The binder covers a largely helical face of a bacterial death-on-curing family toxin, from a type II toxin-antitoxin system. Leucines, valine, isoleucine and other nonpolar residues line this surface, with charged side chains and a short loop around them. The binder, a 74-residue minibinder, lays its first helix across it.

Target sequence: MSTEHDECFHLTMEIVLEIHAAAIAGFGGSDGLRERALLESAIAAPQATFGGESVYVDVPEMAAAYLFYLCRNHPFIDGNKRAALGACLVFLRLNGIEPAPDGPDWEQLTLDVAASKLDRDATTERLRTLLPGAKPRKTKARAKTNR

Starting binder: MFANLKKFFLFVELIARIALYRKALANSDDPEAAREELEKEFDEMLERIREGDDDEAEEDEEELKKLEEAIVKQ

Predicted structure:
Amino acid sequence: MSTEHDECFHLTMEIVLEIHAAAIAGFGGSDGLRERALLESAIAAPQATFGGESVYVDVPEMAAAYLFYLCRNHPFIDGNKRAALGACLVFLRLNGIEPAPDGPDWEQLTLDVAASKLDRDATTERLRTLLPGAKPRKTKARAKTNR
Amino acid sequence: MFANLKKFFLFVELIARIALYRKALANSDDPEAAREELEKEFDEMLERIREGDDDEAEEDEEELKKLEEAIVKQ
Repeated sequence: MSTEHDECFHLTMEIVLEIHAAAIAGFGGSDGLRERALLESAIAAPQATFGGESVYVDVPEMAAAYLFYLCRNHPFIDGNKRAALGACLVFLRLNGIEPAPDGPDWEQLTLDVAASKLDRDATTERLRTLLPGAKPRKTKARAKTNR
Repeated sequence: MFANLKKFFLFVELIARIALYRKALANSDDPEAAREELEKEFDEMLERIREGDDDEAEEDEEELKKLEEAIVKQ
């Protein structure tokens, strides 16, 4: 027996709040939620479906969506960038993808997303370069501007 | 900006492993096996920290042990 949820382990509110608490406890900043609806929206967007199917092609694209929407929705008082990165990393690990080790490329990716330098598709392509155990998926680069 | 990205990656890994452990418990009729797997994963994380062999490694080890005690020992 299989369902759409059996194939993908998505983040819950509880897990994201744990990630944020770890970011604040380990690195400082004010805890607290600026607006819960923004957090709920950012968590829901990577789980979006159309016709019963995920709108995302694979786990890395969903992970990039967690990073992107948490950064852009800015739901916390502090720690939004770390929470967004953490959500991406936790989601990858829950679904069997080992991310590259810590390093400056993760920091730069997160900063670029937060500074609105990358749209969602570009965020996904940058993320794929940090997943050494996953298949390369760069075959459709021309189609980035679908509008 | 991230001041200590290595430590954050460690905590993120721990959070993911705990979430997998909780899911295994919910689906398992052998909770002792699930607990043993989590403890093995903690030991593996500690060994990677010790292989780093710097002052940050000692601090990271202390934080991991505190989290393990708070979460796994019930």

Every structure and every effect on binding described here is a computed estimate, and none has been measured. Each variant carries one edit and is compared with the parent, the best design up to that point.

## Variant 1: binder Phe8

In the phenylalanine 8 to asparagine variant, predicted binding is far weaker than in the parent. The phenylalanine ring rests against the target's Ala23, Phe27, Arg82 and Gly86. With asparagine, the binder cannot be placed with confidence. A small polar amide is probably a poor substitute for a ring that covers this much nonpolar surface.

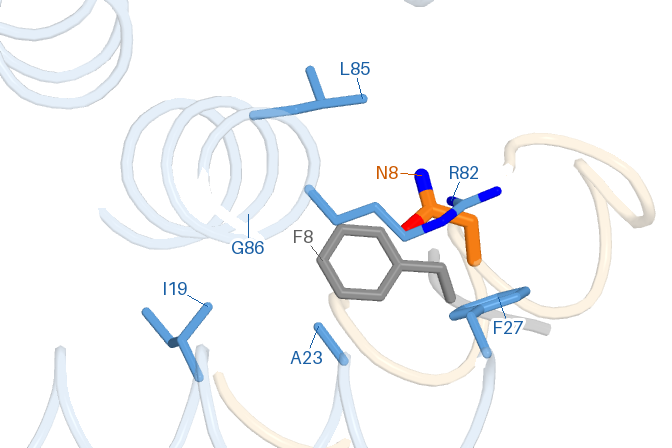
Phenylalanine 8 to asparagine, with the old side chain in gray, the new one in orange, and target residues including Ala23, Phe27, Arg82 and Gly86 in blue. In every panel, a dashed line is a polar contact in that particular model; a bond that most other predictions lack is treated as absent in the text.

## Variant 2: binder Phe2

With phenylalanine 2 changed to valine, predicted affinity seems about the same as the parent's. Phe2, in the binder's opening loop, touches the target's Lys81, Arg82, Leu85, Glu107 and Thr110. Valine holds no lasting contact, and binder Met1 also leaves target Leu111. These losses cost surprisingly little, suggesting that the helix supplies most of the grip. The edit is not kept.

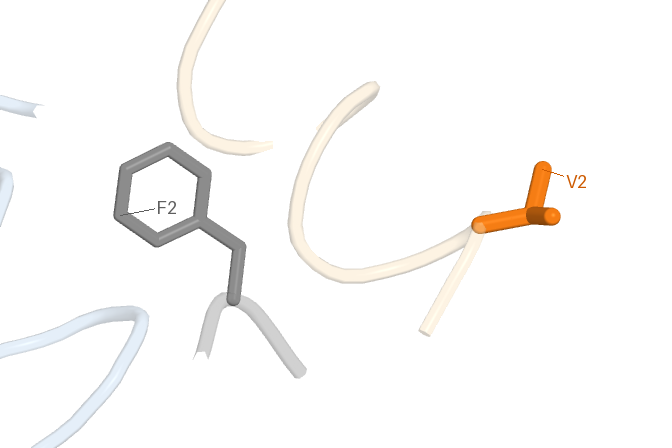
Phenylalanine 2 to valine, with the old binder laid onto the new pose and no target residue near enough to draw.

## Variant 3: binder Met1

Computed against the parent, methionine 1 to arginine is roughly neutral for binding. Methionine lies against the target's Glu107 and Leu111, whereas arginine finds no consistent partner, despite the nearby acid. Binder Phe2 also loses target Arg82, Leu85 and Thr110. Again the loop appears able to loosen at little cost, and the parent stays.

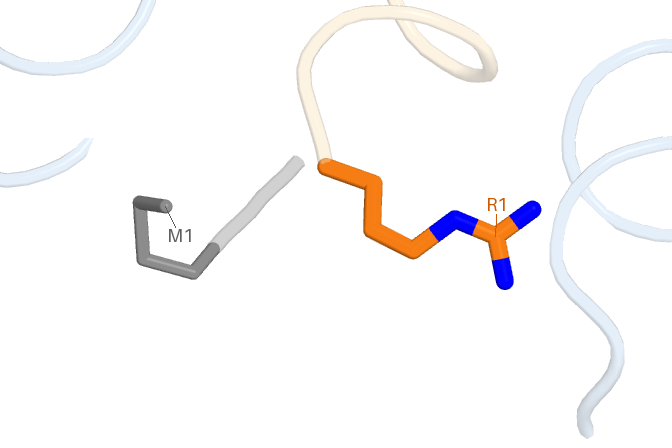
Methionine 1 to arginine, with the old binder superimposed on the new pose and no target residue close enough to show.

## Variant 4: binder Ala16

Changing alanine 16 to leucine is expected to make binding much weaker. Alanine's methyl group, on the first helix, sits against the target's Val90 and Arg93. The leucine variant yields no reliable arrangement of the two proteins, perhaps because the helix passes too close to the target here to accommodate three more carbons.

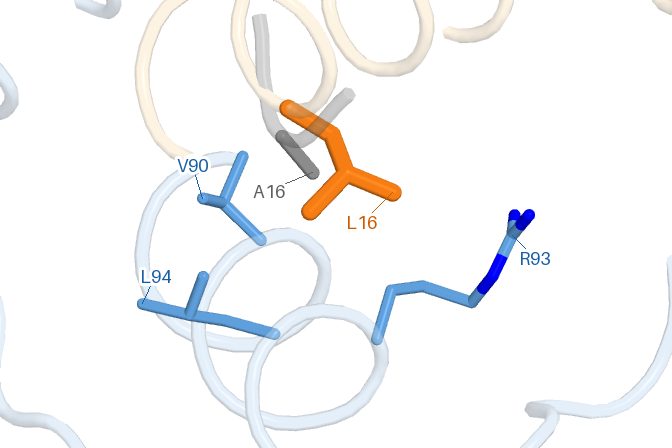
Alanine 16 to leucine, beside target Val90, Arg93 and Leu94.

## Variant 5: binder Leu5

The leucine 5 to proline variant is modelled to bind about as strongly as the parent. Leucine meets the target's loop at Asp102 and Gly103, while proline only grazes target Phe27. Binder Phe9 gains target Leu85, and binder Met1 loses target Leu111. Proline often disrupts helices, but position 5 is at the start of this one, where it is more easily tolerated. The edit is not carried forward.

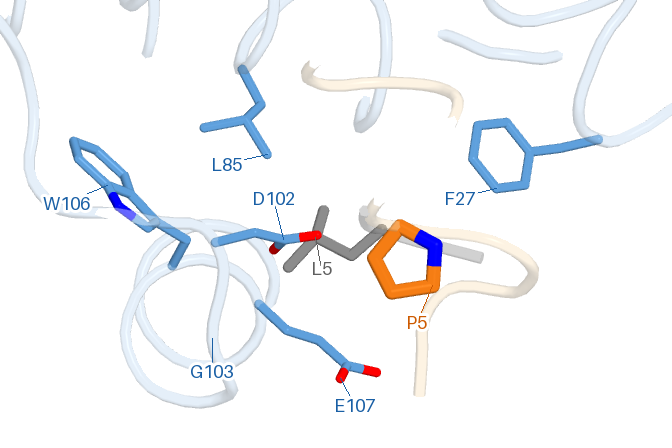
Leucine 5 to proline, with target residues including Phe27, Asp102 and Gly103.

## Variant 6: binder Arg22

For arginine 22 to valine, predicted affinity appears lower than the parent's. Arginine, late in the first helix, forms a salt bridge with the target's Glu18. Valine is short and uncharged, and the modelled complex becomes uncertain. Loss of the charge pair is a plausible cause.

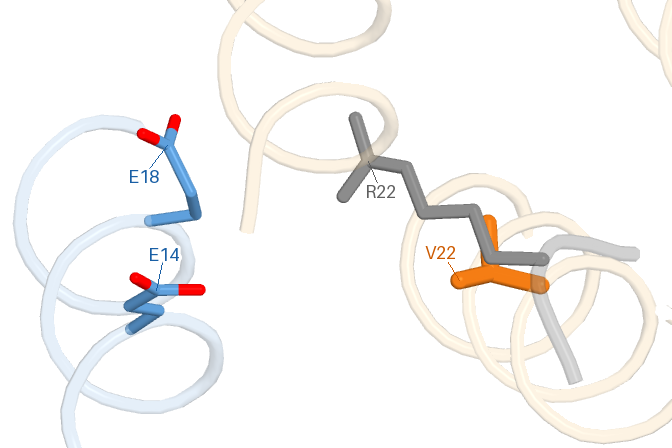
Arginine 22 to valine, near target Glu14 and Glu18.

## Variant 7: binder Val12

Valine 12 to methionine comes out favorable for binding in the computed comparison with the parent. Valine contacts the target's Gly86, Leu89 and Val90 in the middle of the interface. Methionine keeps these and reaches target Ile19, while binder Phe8 adds target Leu85. The longer, flexible side chain probably fills nonpolar space that valine leaves empty. This variant becomes the parent.

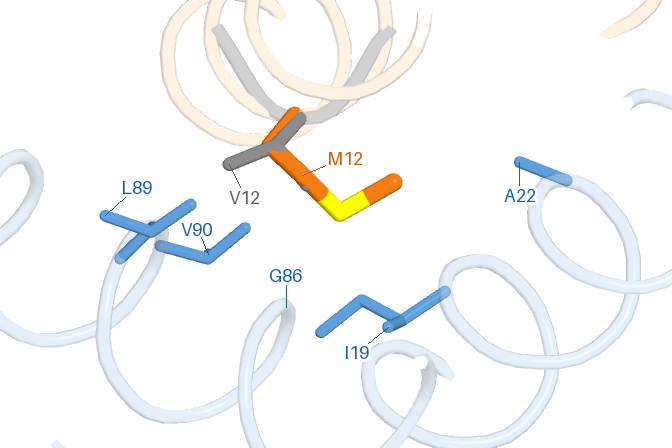
Valine 12 to methionine, among target Ile19, Ala22, Gly86, Leu89 and Val90.

## Variant 8: binder Ile15

Introducing isoleucine 15 to lysine is predicted to weaken binding greatly. The binder's isoleucine nestles against the target's Glu18, Ile19 and Val90, and with lysine no dependable binding position emerges. Although Glu18 offers an opposite charge, placing lysine against the two hydrophobic residues likely costs more than any pairing could repay.

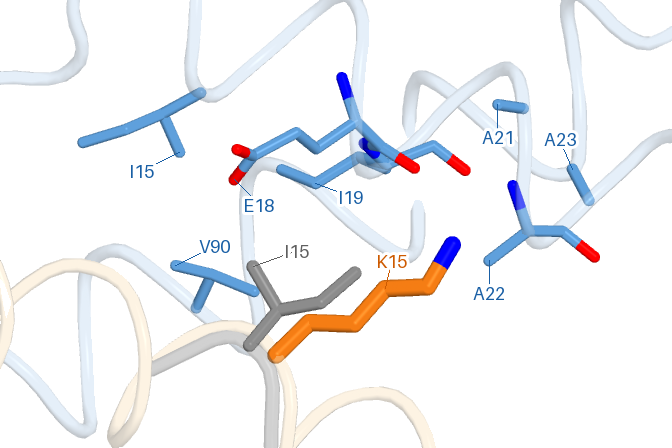
Isoleucine 15 to lysine, with the variant laid onto the parent's pose near target Glu18, Ile19 and Val90.

## Variant 9: binder Leu20

In the leucine 20 to valine variant, the modelled association is weaker than in the parent. Leucine extends from the first helix to the target's Phe9 and Leu94, and valine only brushes them. Both side chains are hydrophobic, so the shorter reach is the likely problem.

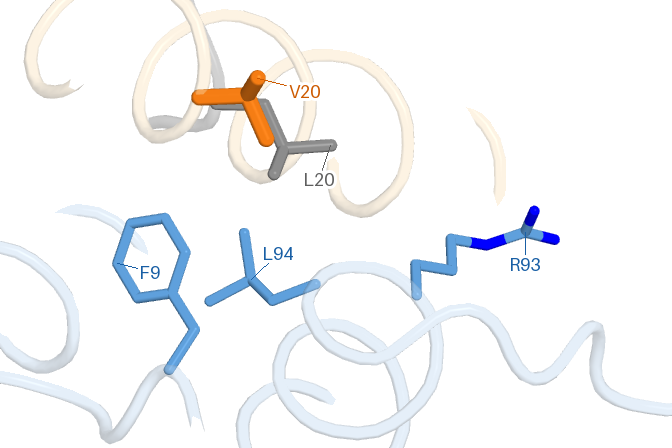
Leucine 20 to valine, facing target Phe9, Arg93 and Leu94.

## Variant 10: binder Ala16

Alanine 16 to leucine, now on the parent containing Met12, seems to lower predicted affinity. This time the complex can be modelled: leucine retains target Arg93 but trades target Val90 for Leu94. Binder Ile71 gains target Glu18, yet binder Phe8, Glu13 and Leu20 lose packing against target Ala23, Arg93 and Phe9, respectively. Losses spread along the helix suggest that the extra bulk shifts its seating.

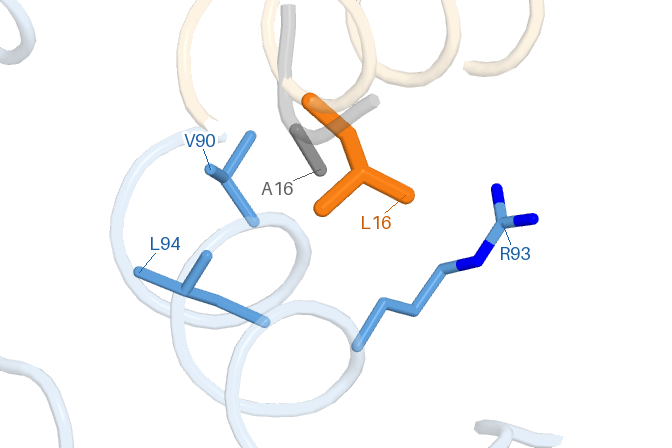
Alanine 16 to leucine in the Met12 background, beside target Val90, Arg93 and Leu94.

## Variant 11: binder Ala16

Set against the parent, alanine 16 to valine leaves computed binding essentially level. Valine preserves the contacts with target Val90 and Arg93 and adds Leu94. Binder Lys7 gains a hydrogen bond to the backbone of target Gly26 and binder Leu67 meets target Ala22, but binder Met12 loses target Leu89. The site apparently has room for valine, though not comfortably for leucine. Alanine is retained.

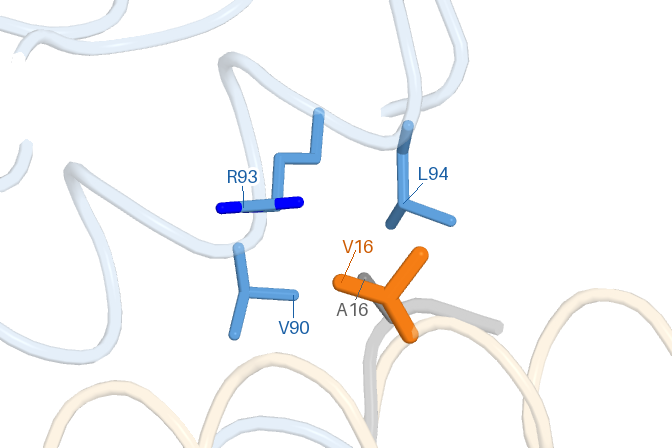
Alanine 16 to valine, next to target Val90, Arg93 and Leu94.

## Variant 12: binder Glu13

Changing glutamate 13 to aspartate should make little difference to predicted binding. Both acids lie against the target's Arg93 and form a salt bridge with it, and the variant adds a contact between binder Leu67 and target Ala22. The long, flexible arginine can presumably meet either acid. The parent keeps glutamate.

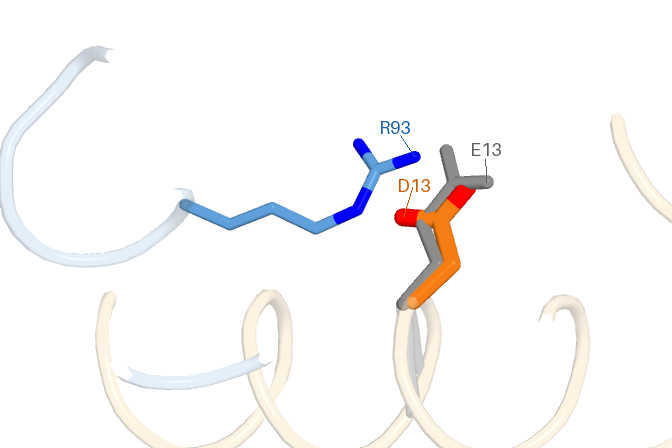
Glutamate 13 to aspartate, opposite target Arg93.

## Variant 13: binder Arg22

The arginine 22 to tyrosine variant is predicted to hold the target less tightly than the parent does. The salt bridge with target Glu18 disappears, tyrosine settles on nothing in its place, and binder Ala19 loses target Ile15. Since both a small and a large neutral residue fall short here, charge probably matters more than size.

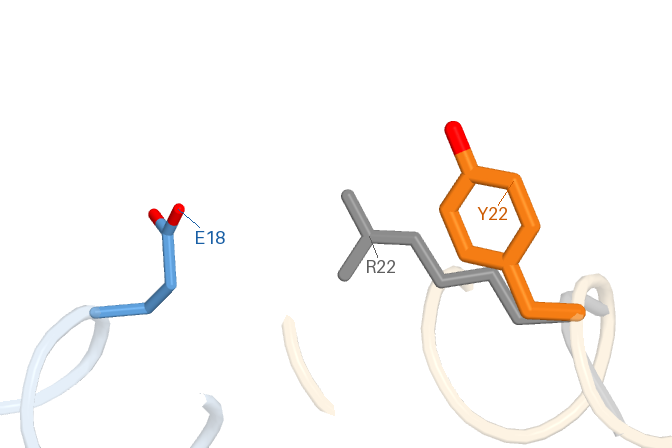
Arginine 22 to tyrosine, near target Glu18.

## Variant 14: binder Met1

With methionine 1 changed to leucine, predicted affinity appears higher than the parent's. In this parent, methionine only skims the target's Phe27, Arg82 and Glu107. Leucine packs against target Lys81 and Leu111, and its backbone hydrogen-bonds to target Arg82.

Further along, binder Lys7 bonds to the backbone of target Gly26, binder Phe8 exchanges target Ala23 for Leu89, and binder Leu67 meets target Ala22. A compact hydrophobic residue may seat the loop in a way that arginine does not. This variant, carrying Leu1 and Met12, is the new parent.

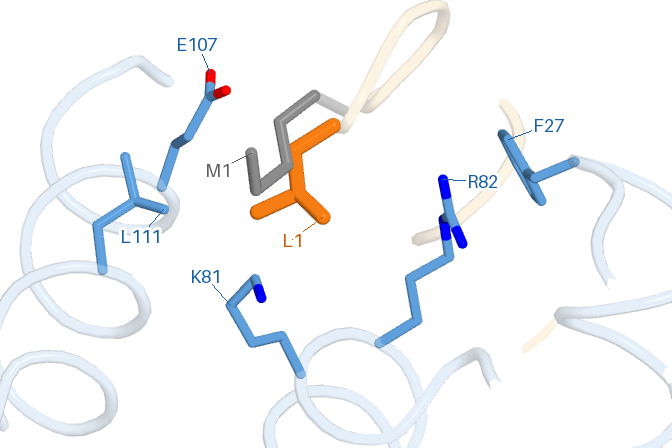
Methionine 1 to leucine, among target Phe27, Lys81, Arg82, Glu107 and Leu111.

## Variant 15: binder Leu5

Computed against the parent, leucine 5 to glutamine is unfavorable for binding. Glutamine stays on target Asp102 and replaces packing against Gly103 with a hydrogen bond to its backbone. Binder Phe8 regains target Ala23 and binder Ile15 meets target Glu18, but three recent gains vanish: binder Leu1 with target Lys81, Lys7 with Gly26, and Phe8 with Leu89.

Those losses may outweigh the new bond. Because proline is tolerated in an earlier parent, the loss of leucine's own contacts is not a sufficient explanation.

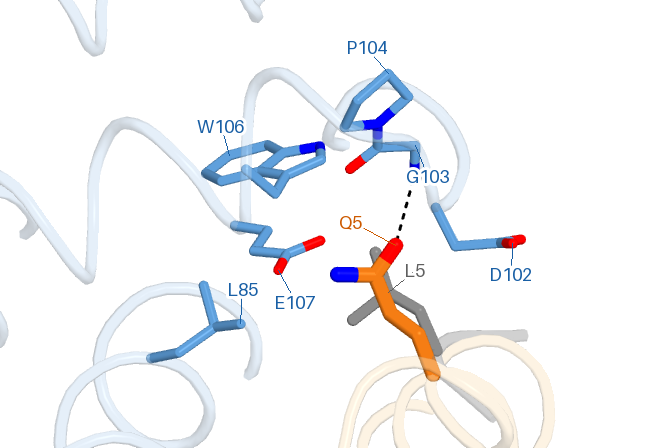
Leucine 5 to glutamine, with target residues including Asp102, Gly103 and Trp106.

## Variant 16: binder Arg22

Swapping arginine 22 to lysine is expected to leave binding about where it is. In this parent, arginine forms salt bridges with both Glu14 and Glu18 of the target, and lysine preserves them, although binder Leu1 slips off target Lys81 and Leu111. This supports the idea that position 22 mainly needs a positive charge. Arginine stays.

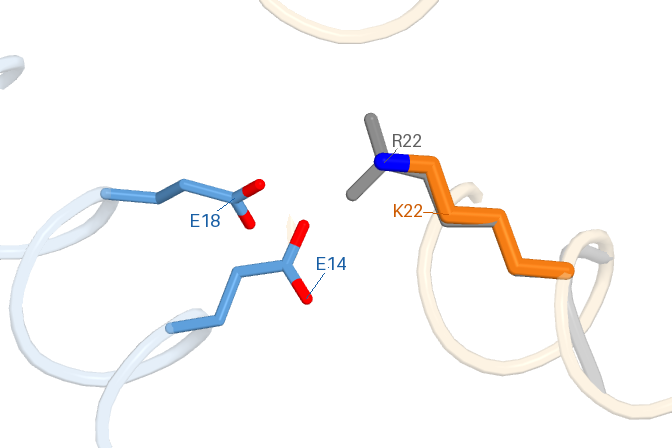
Arginine 22 to lysine, facing target Glu14 and Glu18.

## Variant 17: binder Met12

In the methionine 12 to lysine variant, modelled binding is much weaker than in the parent. Methionine sits among the target's Ile19, Gly86, Leu89 and Val90, and with lysine the prediction no longer settles on a convincing complex. The two side chains have similar reach, so the likely penalty is burying a charge in a hydrophobic hollow.

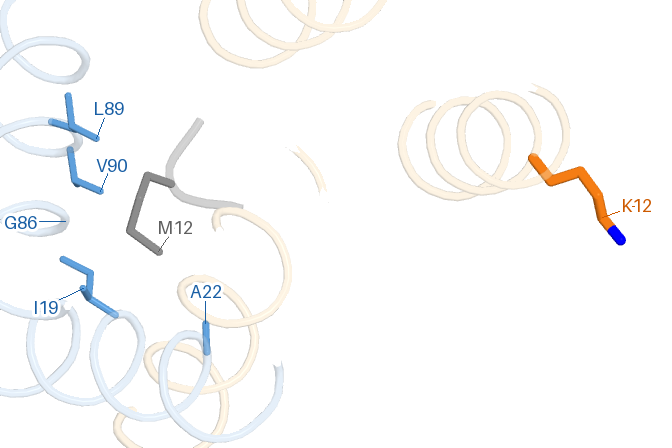
Methionine 12 to lysine, with the variant superimposed on the parent's pose among target Ile19, Gly86, Leu89 and Val90.

## Variant 18: binder Ile71

Isoleucine 71 to leucine seems to raise predicted affinity above the parent's. On the binder's third helix, isoleucine makes only glancing contact with target Glu18, while leucine packs against it. Binder Arg22 loses its salt bridge to target Glu14. Leucine branches farther from the backbone and may fit the glutamate's carbon chain better, though this small change only partly explains the gain. The edit joins Leu1 and Met12 in the parent.

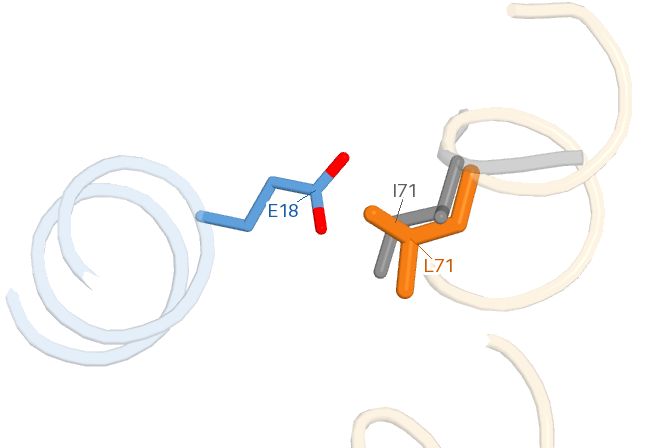
Isoleucine 71 to leucine, beside target Glu18.

## Variant 19: binder Leu20

In the computed comparison with the parent, leucine 20 to lysine has little effect on binding. Lysine gives up target Phe9 but keeps Leu94 and hydrogen-bonds to the backbone of target Arg93. Binder Phe9 gains target Pro99, and binder Ala16 gains target Leu94. Unlike valine, lysine is long enough to maintain packing, and at this edge its charged tip can probably stay in water. The edit is not kept.

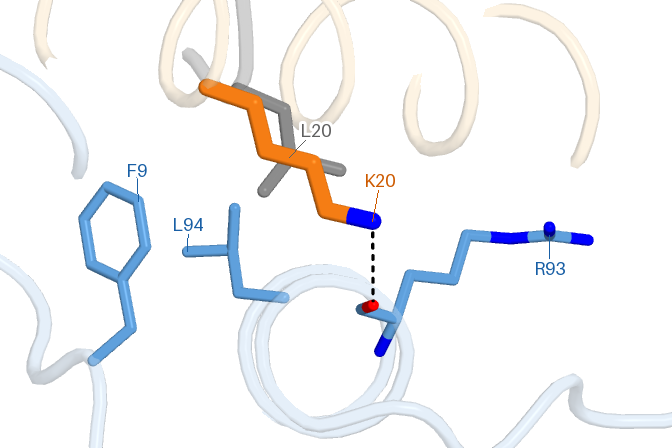
Leucine 20 to lysine, near target Phe9, Arg93 and Leu94.

## What the target wants from a binder

The best design is variant 18, which combines methionine 1 to leucine, valine 12 to methionine and isoleucine 71 to leucine. It is predicted to bind far better than the starting design, and its interface is modelled with confidence.

Final binder: LFANLKKFFLFMELIARIALYRKALANSDDPEAAREELEKEFDEMLERIREGDDDEAEEDEEELKKLEEALVKQ

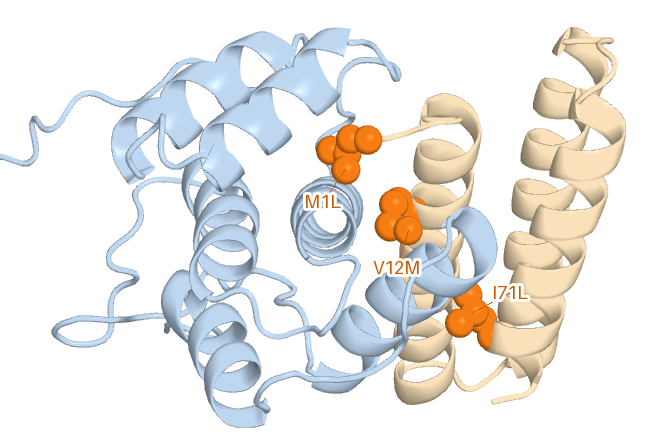
The whole final complex, with the target in pale blue, the binder in pale orange and the side chains that differ from the start as orange spheres.

The predictions favor a hydrophobic stripe along the binder's first helix. Phe8 covers target Phe27, Arg82, Leu85, Gly86 and Leu89, while Met12 and Ile15 share target Ile19 and Val90. Binder Phe9 and Phe11 add aromatic contacts, though neither is tested by an edit. Position 16 does best with a small residue, alanine or valine, and position 20 with one long enough to rest on target Leu94.

Around that stripe, the models favor arginine or lysine at position 22, opposite target Glu18, and accept either acid at position 13, opposite target Arg93. Leucine is preferred at positions 1 and 71, although the opening loop can shed contacts with little predicted cost.

The predictions argue against asparagine at 8, lysine at 12 or 15, leucine at 16, valine at 20, glutamine at 5 and neutral residues at 22. Overall, they favor closely fitted nonpolar side chains in the center, with charges kept to the rim.